The target is the RteC protein from Prevotellaceae, or possibly one domain of it: MSNKRDLKRTINYICSDLFAECIAASLYSGEPDQENVKALLASILNIHTNYICRISHPEPGVEKKLYFKNLIKNFNKDVSEVIDQINAMQ

The starting nanobody, numbered sequentially along its chain: QVQLQESGGGLVQPGGSLRLSCAASGDISSILRMGWYRQSPGKQRELVATIFRRRATNHVYSVKGRFTISRENAKNAWYLQMNSLKPEDTGVYYCHAIWGLDVGSWGQGTQVTVSS

Modelled complex:
């Protein structure tokens, strides 16, 4: 399992790329739904902030290995949903 | 599961060019990002270039303007075109794919040697 620094770096990386892809998708779609684009961009920022915080401040009383396993699983699910929405814009 | 195989490495003179290939098999539709990394003797593995699944190529620091990452959808392959090669580019080049946080695969590596 990657250490906290590596997890944060990868999250920064993925979220930055999703943000850029969402903007690019909106520019190429012709007449994008501006509210949908805005909401999706906000979701990406919230995902980033939320998961960085959870890595920095692990919940006490939860076994550490299980905590990070679930965190990784949930992040990947959230990313998949963002990607589906980006794909739907096009 | 995605399996990766690099090819195209070899010995080349300074100023020369090589094209590395990374062939992917398995469920490639799940790949979020492909990257090329290199490891020079005595150094840690470093990122060379990456491409996000559909669009953007991202940052290339020490190799800016000389290396280009690209994708060929019809062959499920990614490439690293390396031009103006220098001795400091010598190392083992690895293809890396991720389909999520802490979920990814590495190729076996291909040796690139730049020497006269």
């Amino acid at each position: 399992m990657s250490n906290k620094r590596d997890l944060k770096r990868t999250i920064n990386y993925i979220c930055s790329d999703l943000f850029a892809e969402c903007i690019a998708a909106s520019l190429y779609s012709g007449e994008p739904d501006q509210e949908n684009v805005k909401a999706l961009l906000a979701s990406i920022l919230n995902i980033h902030t939320n998961y960085i915080c959870r890595i920095s401040h692990p919940e006490p009383g939860v076994e550490k290995k299980l905590y990070f396993k679930n965190l990784i699983k949930n992040f990947n699910k959230d990313v998949s949903e963002v990607i589906d929405q980006i794909n739907a814009m096009q | 599961q995605v399996q990766l195989q690099e090819s195209g490495g070899g010995l080349v003179q300074p100023g020369g060019s090589l094209r590395l290939s990374c062939a992917a098999s398995g469920d490639i539709s799940s790949i979020l990002r492909m990257g090329w990394y290199r490891q020079s003797p005595g150094k840690q593995r470093e990122l060379v270039a990456t491409i996000f699944r559909r669009r953007a190529t991202n940052h290339v620091y020490s190799v800016k303007g000389r290396f280009t990452i690209s994708r060929e959808n019809a062959k499920n392959a990614w490439y690293l075109q390396m031009n103006s090669l220098k001795p400091e580019d010598t190392g083992v080049y690895y293809c890396h794919a991720i389909w999520g946080l802490d979920v990814g695969s590495w190729g076996q590596g291909t040796q690139v040697t730049v020497s006269s």

Every structure here is computed, and every binding outcome is inferred from those models rather than measured.

## Candidate 1

V103L lengthens a binder CDR3 residue that only grazes target Asn76. The predicted effect is positive, and this candidate becomes the parent for subsequent replacements. Leu103 touches Asn76 just as lightly, so the contacts do not explain the gain.

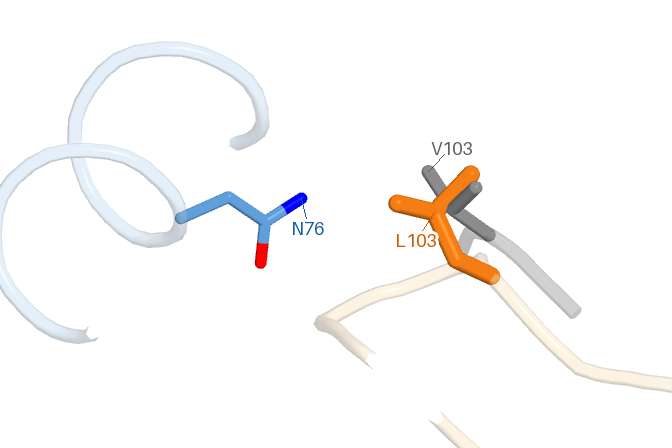
V103L beside target Asn76, with the old side chain gray, the new one orange and target residues blue. Throughout, dashed lines are the polar contacts of just the one model drawn; a bond that most other predictions lack is treated as absent in the text.

## Candidate 2

In R54G/L101V/L103P, the binder's Arg54 starts with a salt bridge to target Glu21 and a hydrogen bond to Asn87. Its Leu101 sits among target Leu7, Thr10, Ile11, Ile72 and Phe75 and makes a backbone hydrogen bond to Asn76, which binder Leu103 skims. The candidate is predicted to bind far more weakly and cannot be placed reliably. Lost charge pairing, reduced hydrophobic burial or proline's backbone constraint could each contribute.

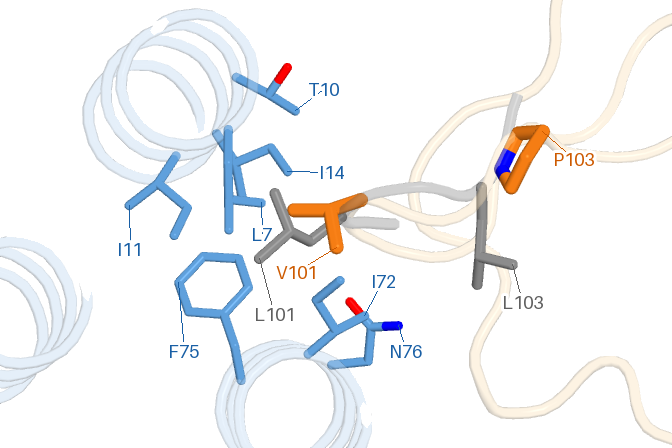
L101V and L103P with target Leu7, Ile11, Ile72, Phe75 and Asn76.

## Candidate 3

L32G/F52Y/R54H alters CDR1 Leu32, lightly touching target Ile14, Val79 and Ile83, and two CDR2 residues: Phe52, against target Asp17, and Arg54, bonded to target Glu21 and Asn87. Together they are predicted to destabilize the complex greatly. No dependable arrangement emerges, though glycine may loosen CDR1, and mostly neutral histidine is a poor salt-bridge partner.

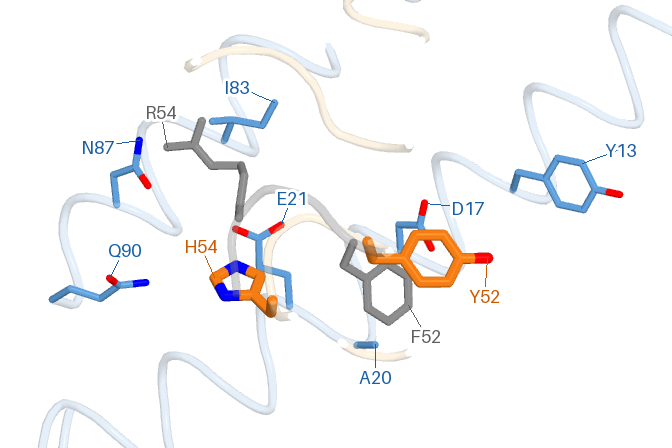
R54H and F52Y, laid onto the parent's pose, near target Asp17, Glu21 and Asn87.

## Candidate 4

F52N/R54F/L103S replaces the ring against target Asp17, the arginine bonded to target Glu21 and Asn87, and the leucine near target Asn76. Binding is predicted to weaken. Binder Phe54 rests against target Ala20, Glu21 and Ala24, while Asn52 and Ser103 of the binder make only marginal contact. The new packing probably fails to repay the lost interactions.

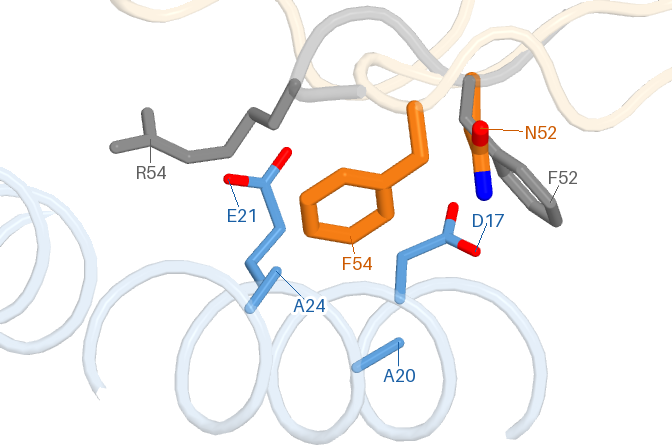
R54F and F52N, with the parent laid onto the new pose, near target Asp17, Ala20, Glu21 and Ala24.

## Candidate 5

L32N/I98V changes two binder residues around target Ile14: Ile98 presses against it, and Leu32 brushes it along with target Val79 and Ile83. The predicted effect is strongly negative, leaving the binding geometry uncertain. A polar amide and a shorter side chain may cover this nonpolar surface poorly.

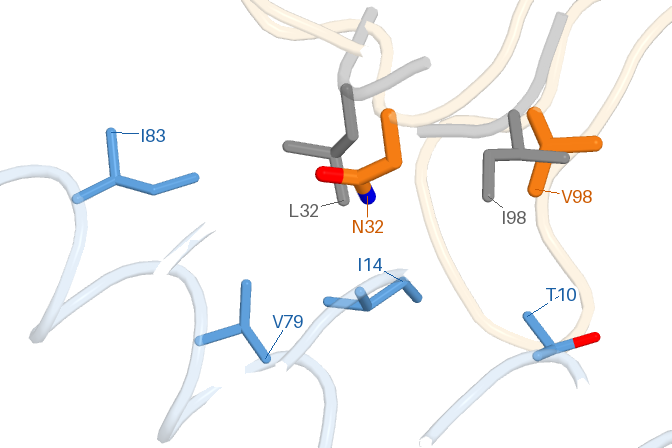
L32N and I98V with target Thr10, Ile14, Val79 and Ile83.

## Candidate 6

R54H/D102R/L103S replaces the binder's partner for target Glu21 and Asn87, its leucine near target Asn76, and its Asp102, which contacts target Met1 and Ile72 and hydrogen-bonds to Ser2. The combination is predicted to impair binding severely. New contacts cannot be assigned, but losing polar anchors in two loops is a plausible cause.

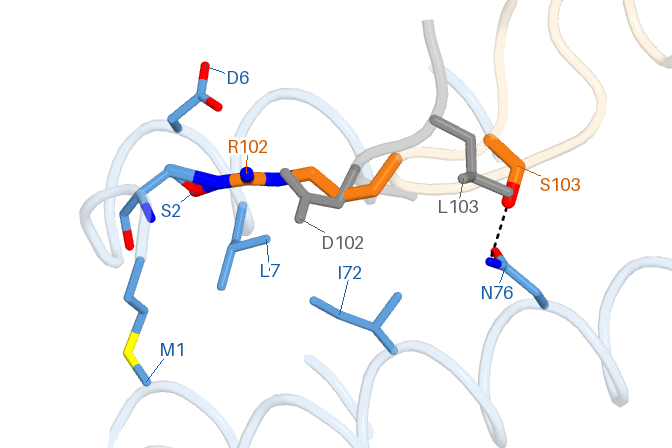
D102R and L103S near target Met1, Ser2, Ile72 and Asn76.

## Candidate 7

R33K/I98F exchanges CDR1 Arg33, which lies against target Tyr13 and pairs with Asp17, and CDR3 Ile98, which covers target Ile14. Much weaker binding is predicted, without a trustworthy structure. Lysine keeps the charge but has less reach than arginine, which may matter alongside the added bulk at position 98.

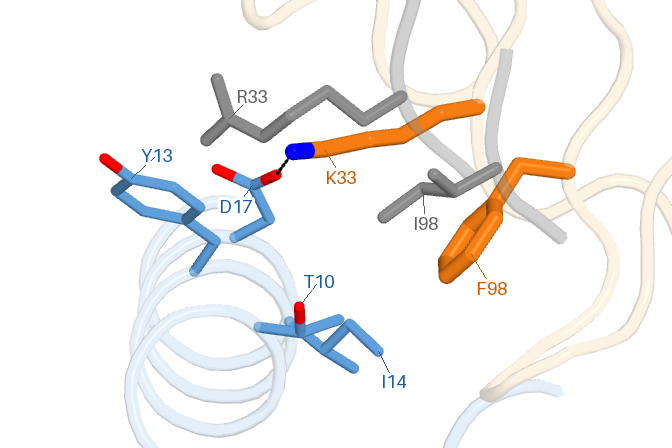
R33K and I98F with target Tyr13, Ile14 and Asp17.

## Candidate 8

R33W/R55E/D102N changes three binder charges: Arg33 at target Tyr13 and Asp17, Arg55 loosely beside target Ala20 and Ala25, and Asp102 at target Met1, Ser2 and Ile72. The complex is predicted to be greatly destabilized, and its geometry is unresolved. Removing two arginines and adding a carboxylate probably suits the acidic target helix poorly.

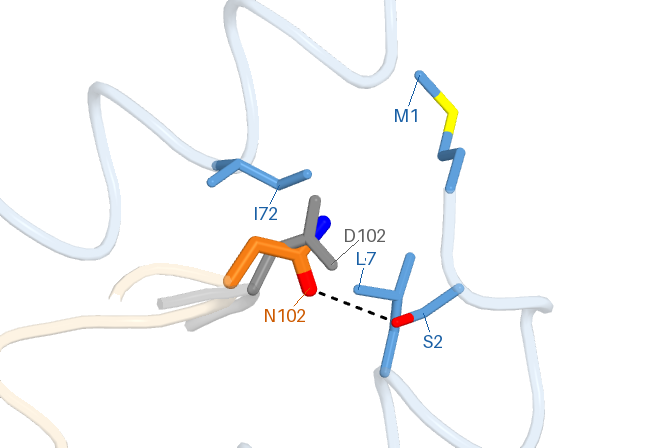
D102N beside target Met1, Ser2, Leu7 and Ile72.

## Candidate 9

S30K replaces a CDR1 serine that has no lasting target contact. Predicted binding is essentially unchanged, and the parent stays. The lysine hydrogen-bonds to target Ser80, lies along Ile83 and pairs with Asp84, while binder Leu103 settles against target Asn76. However, binder Ile98 and Asp102 lose their packing with target Ile14 and Ile72, respectively, so gains and losses may cancel.

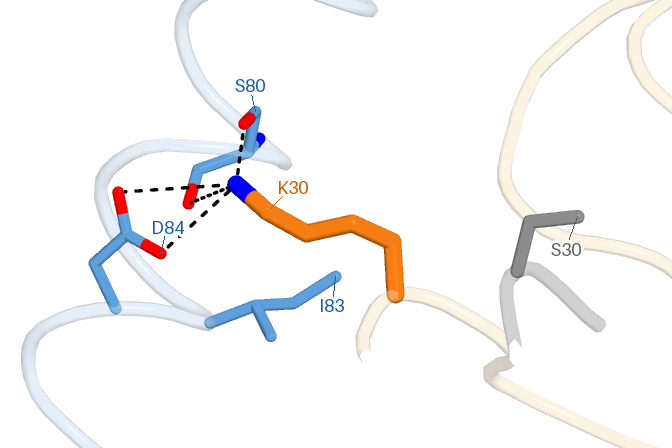
S30K with target Ser80, Ile83 and Asp84.

## Candidate 10

I98V/G100L/L103R reworks CDR3, where Ile98 covers target Ile14, Gly100 skims target Ile14 and Asn76, and Leu103 also grazes that asparagine. The predicted effect is large and negative. Without a credible placement the reason is tentative, but a side chain at position 100 may crowd or distort the loop.

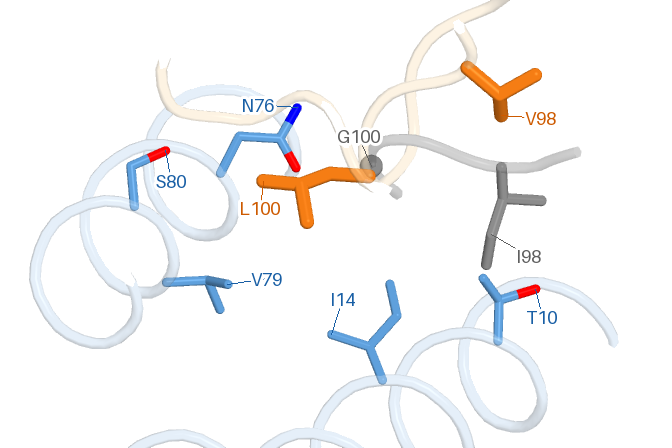
G100L and I98V near target Ile14, Asn76 and Val79.

## Candidate 11

S30K/F52G/I98R replaces the binder's unengaged Ser30, its Phe52 against target Asp17 and its Ile98 against target Ile14. This candidate is predicted to bind more tightly and becomes the parent.

The pose shifts. Binder Arg98 forms a salt bridge with target Asp17, Lys30 bonds to target Ser80 and Asp84, and Gly52 skims target Glu21. Binder Leu32 now meets target Asp17 and Leu18, and the Ser29 backbone bonds to target Asn87, although Asp102 leaves target Ile72. Since S30K alone is neutral, the gain probably involves the other replacements, perhaps because removing the ring lets the binder resettle around Asp17.

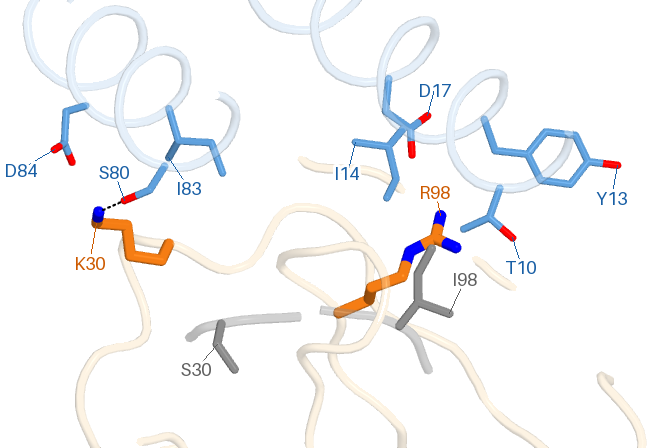
I98R and S30K with target Ile14, Asp17, Ser80 and Asp84.

## Candidate 12

R54K/L101D changes binder Arg54, now only brushing target Ala20 and Glu21, and Leu101, enclosed by target Leu7, Thr10, Ile11, Ile14, Ile72 and Phe75. The pair is predicted to impair binding sharply, and no reliable complex results. The likeliest reason is the cost of burying a carboxylate in a hydrophobic pocket, though that replacement is not isolated.

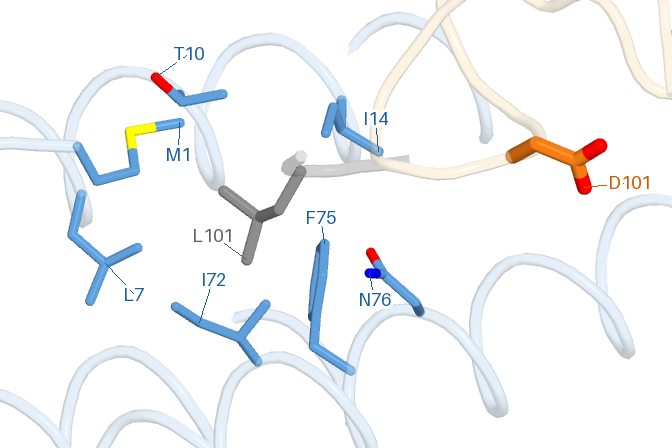
L101D, laid onto the parent's pose, among target Leu7, Ile14, Ile72 and Phe75.

## Candidate 13

R54A/L101I changes the same binder residues, the arginine loosely beside target Ala20 and Glu21 and the leucine in the pocket. It is predicted to stabilize the complex, and both replacements are carried forward.

The backbone of binder Ala54 hydrogen-bonds to target Glu21. Ile101 retains target Leu7, Ile11, Ile72 and Phe75 and the backbone bond to Asn76, but not Thr10 or Ile14. Binder Lys30 loses its bonds to target Ser80 and Asp84, as does Asp102 to target Asn76. A small residue may let CDR2 approach Glu21 while isoleucine keeps the pocket filled.

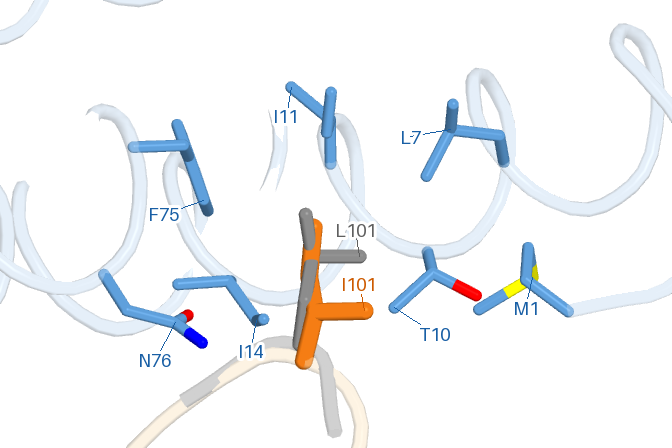
L101I among target Leu7, Ile11, Phe75 and Asn76.

## Candidate 14

R33H/L103S replaces an arginine paired with target Asp17 and a leucine now resting on target Asn76. The predicted effect is negative. Binder His33 lies against target Tyr13 and Ile14, and Ser103 scarcely reaches target Asn76. Both salt bridges to target Asp17 vanish, as do the CDR2 backbone bonds to target Glu21. These losses apparently outweigh binder Lys30's restored bonds and Leu32's new contact with target Val79.

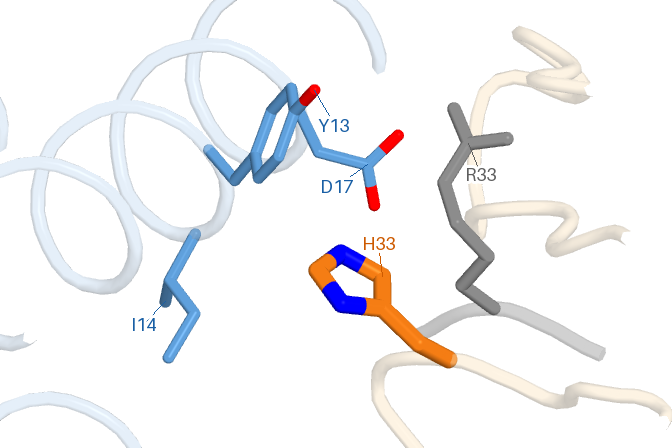
R33H beside target Tyr13, Ile14 and Asp17.

## Candidate 15

G52P/R98W alters the glycine grazing target Glu21 and the CDR3 arginine paired with target Asp17. The candidate is predicted to bind more weakly. Binder Trp98 covers target Ile14, and Pro52 skims target Asp17. Target Glu21 gains packing from binder Ala54 but loses its bond to the Arg53 backbone. The added packing may not compensate for lost polar bonds and a stiffer CDR2.

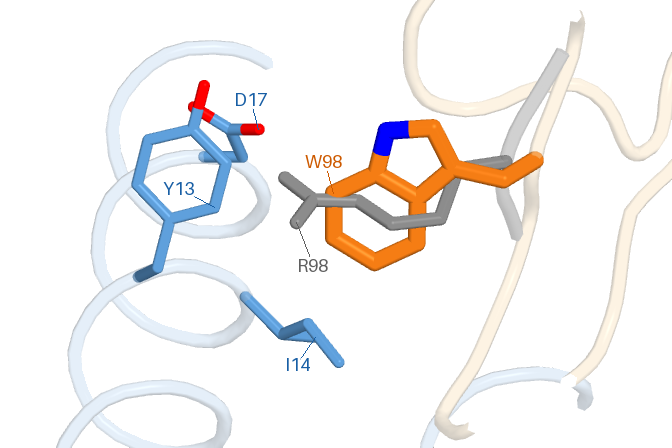
R98W beside target Tyr13, Ile14 and Asp17.

## Candidate 16

A54I/D102E enlarges binder Ala54, whose backbone bonds to target Glu21, and Asp102, now without a persistent partner. These replacements are predicted to destabilize the complex. Binder Ile54 keeps the bond and adds contact with target Ala24, while Glu102 remains free, so the contacts offer no clear explanation.

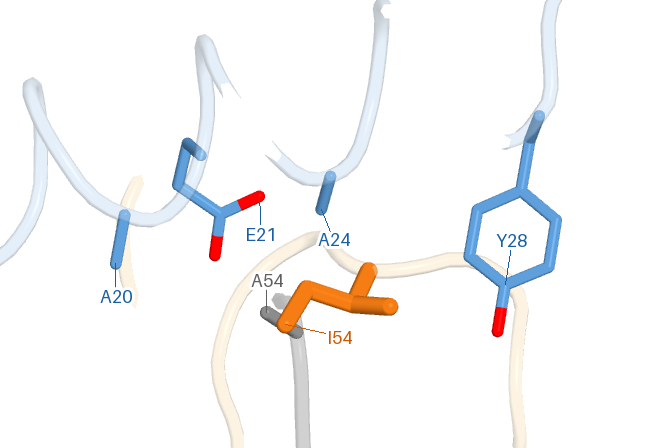
A54I with target Ala20, Glu21, Ala24 and Tyr28.

## Candidate 17

R33K/G100A/L103I changes the binder's Arg33, paired with target Asp17, its Gly100, close to target Ile14 and Asn76, and its Leu103, against that asparagine. Predicted binding is far weaker. Yet binder Lys33 keeps the salt bridge, Ala100 and Ile103 both meet target Asn76, and Lys30 regains target Ser80 and Asp84. The contacts do not account for the loss; strain from replacing glycine is one possibility.

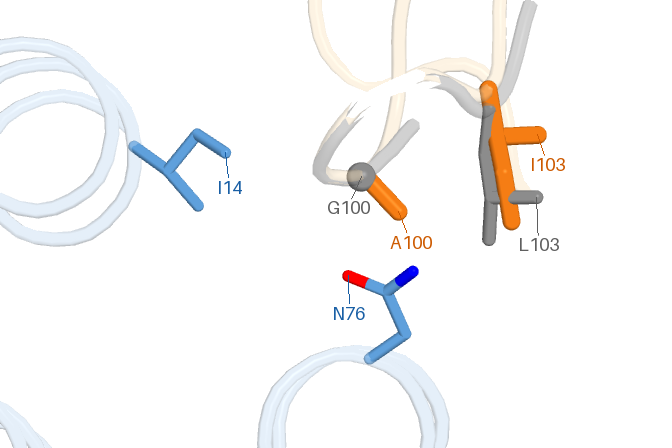
G100A and L103I near target Ile14 and Asn76.

## Candidate 18

R33H/R98Y/W99V replaces both arginines paired with target Asp17, plus a CDR3 tryptophan brushing target Val79 and Ile83. The predicted effect is about neutral, and the parent is retained. Binder Tyr98 covers target Ile14, while His33 and Val99 find no consistent partner. Binder Lys30 regains target Ser80 and Asp84, but Ser29, Leu32 and the Arg53 backbone release target Asn87, Leu18 and Glu21, respectively. The new contacts may offset these losses and the missing salt bridges.

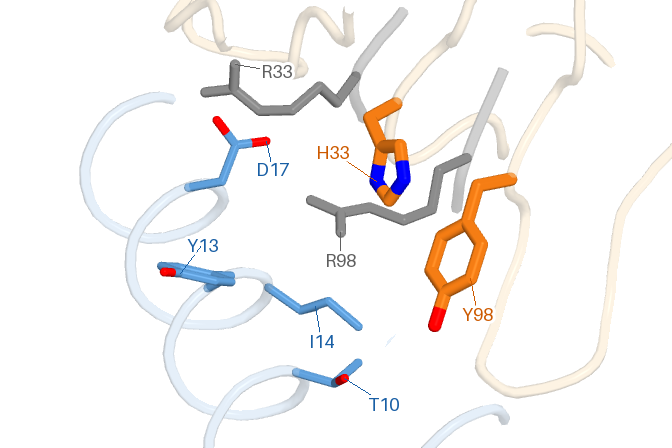
R98Y and R33H with target Tyr13, Ile14 and Asp17.

## The resulting design

Candidate 13 is the best overall. It carries S30K/F52G/R54A/I98R/L101I/V103L and is predicted to bind far more tightly than the starting nanobody, with a confidently modelled interface.

Its sequence is: QVQLQESGGGLVQPGGSLRLSCAASGDISKILRMGWYRQSPGKQRELVATIGRARATNHVYSVKGRFTISRENAKNAWYLQMNSLKPEDTGVYYCHARWGIDLGSWGQGTQVTVSS

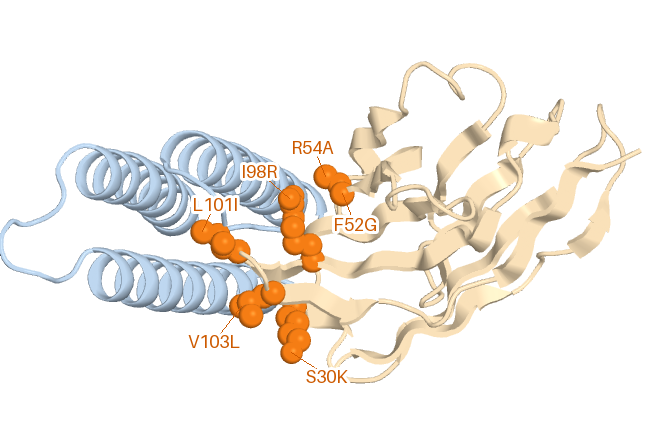
The final complex, with the target pale blue, the binder pale orange and side chains that differ from the start as orange spheres.

The predictions favor a binder that joins a hydrophobic anchor to polar contacts along the target's acidic helix. The anchor is leucine or isoleucine at binder position 101, seated among target Leu7, Ile11, Ile72 and Phe75, with its backbone bonded to Asn76. Binder Leu32 adds cover over target Ile14 and Leu18, and leucine is preferred to valine at position 103, beside target Asn76.

On the polar side, binder Arg33 and Arg98 pair with target Asp17, although one combination loses both at little predicted cost. Binder Arg53 engages target Glu21 and Asn87, and the Ser29 backbone also bonds to that asparagine. Small residues at binder positions 52 and 54 accompany predicted gains, perhaps by bringing the CDR2 backbone to target Glu21. Bonds to target Ser80 and Asp84 appear optional.

The predictions disfavor combinations that put a charge at binder position 101, enlarge Gly100, replace Leu32 with glycine or asparagine, or reduce Leu103 to serine. Each of these changes comes with other replacements, so its individual cost remains uncertain.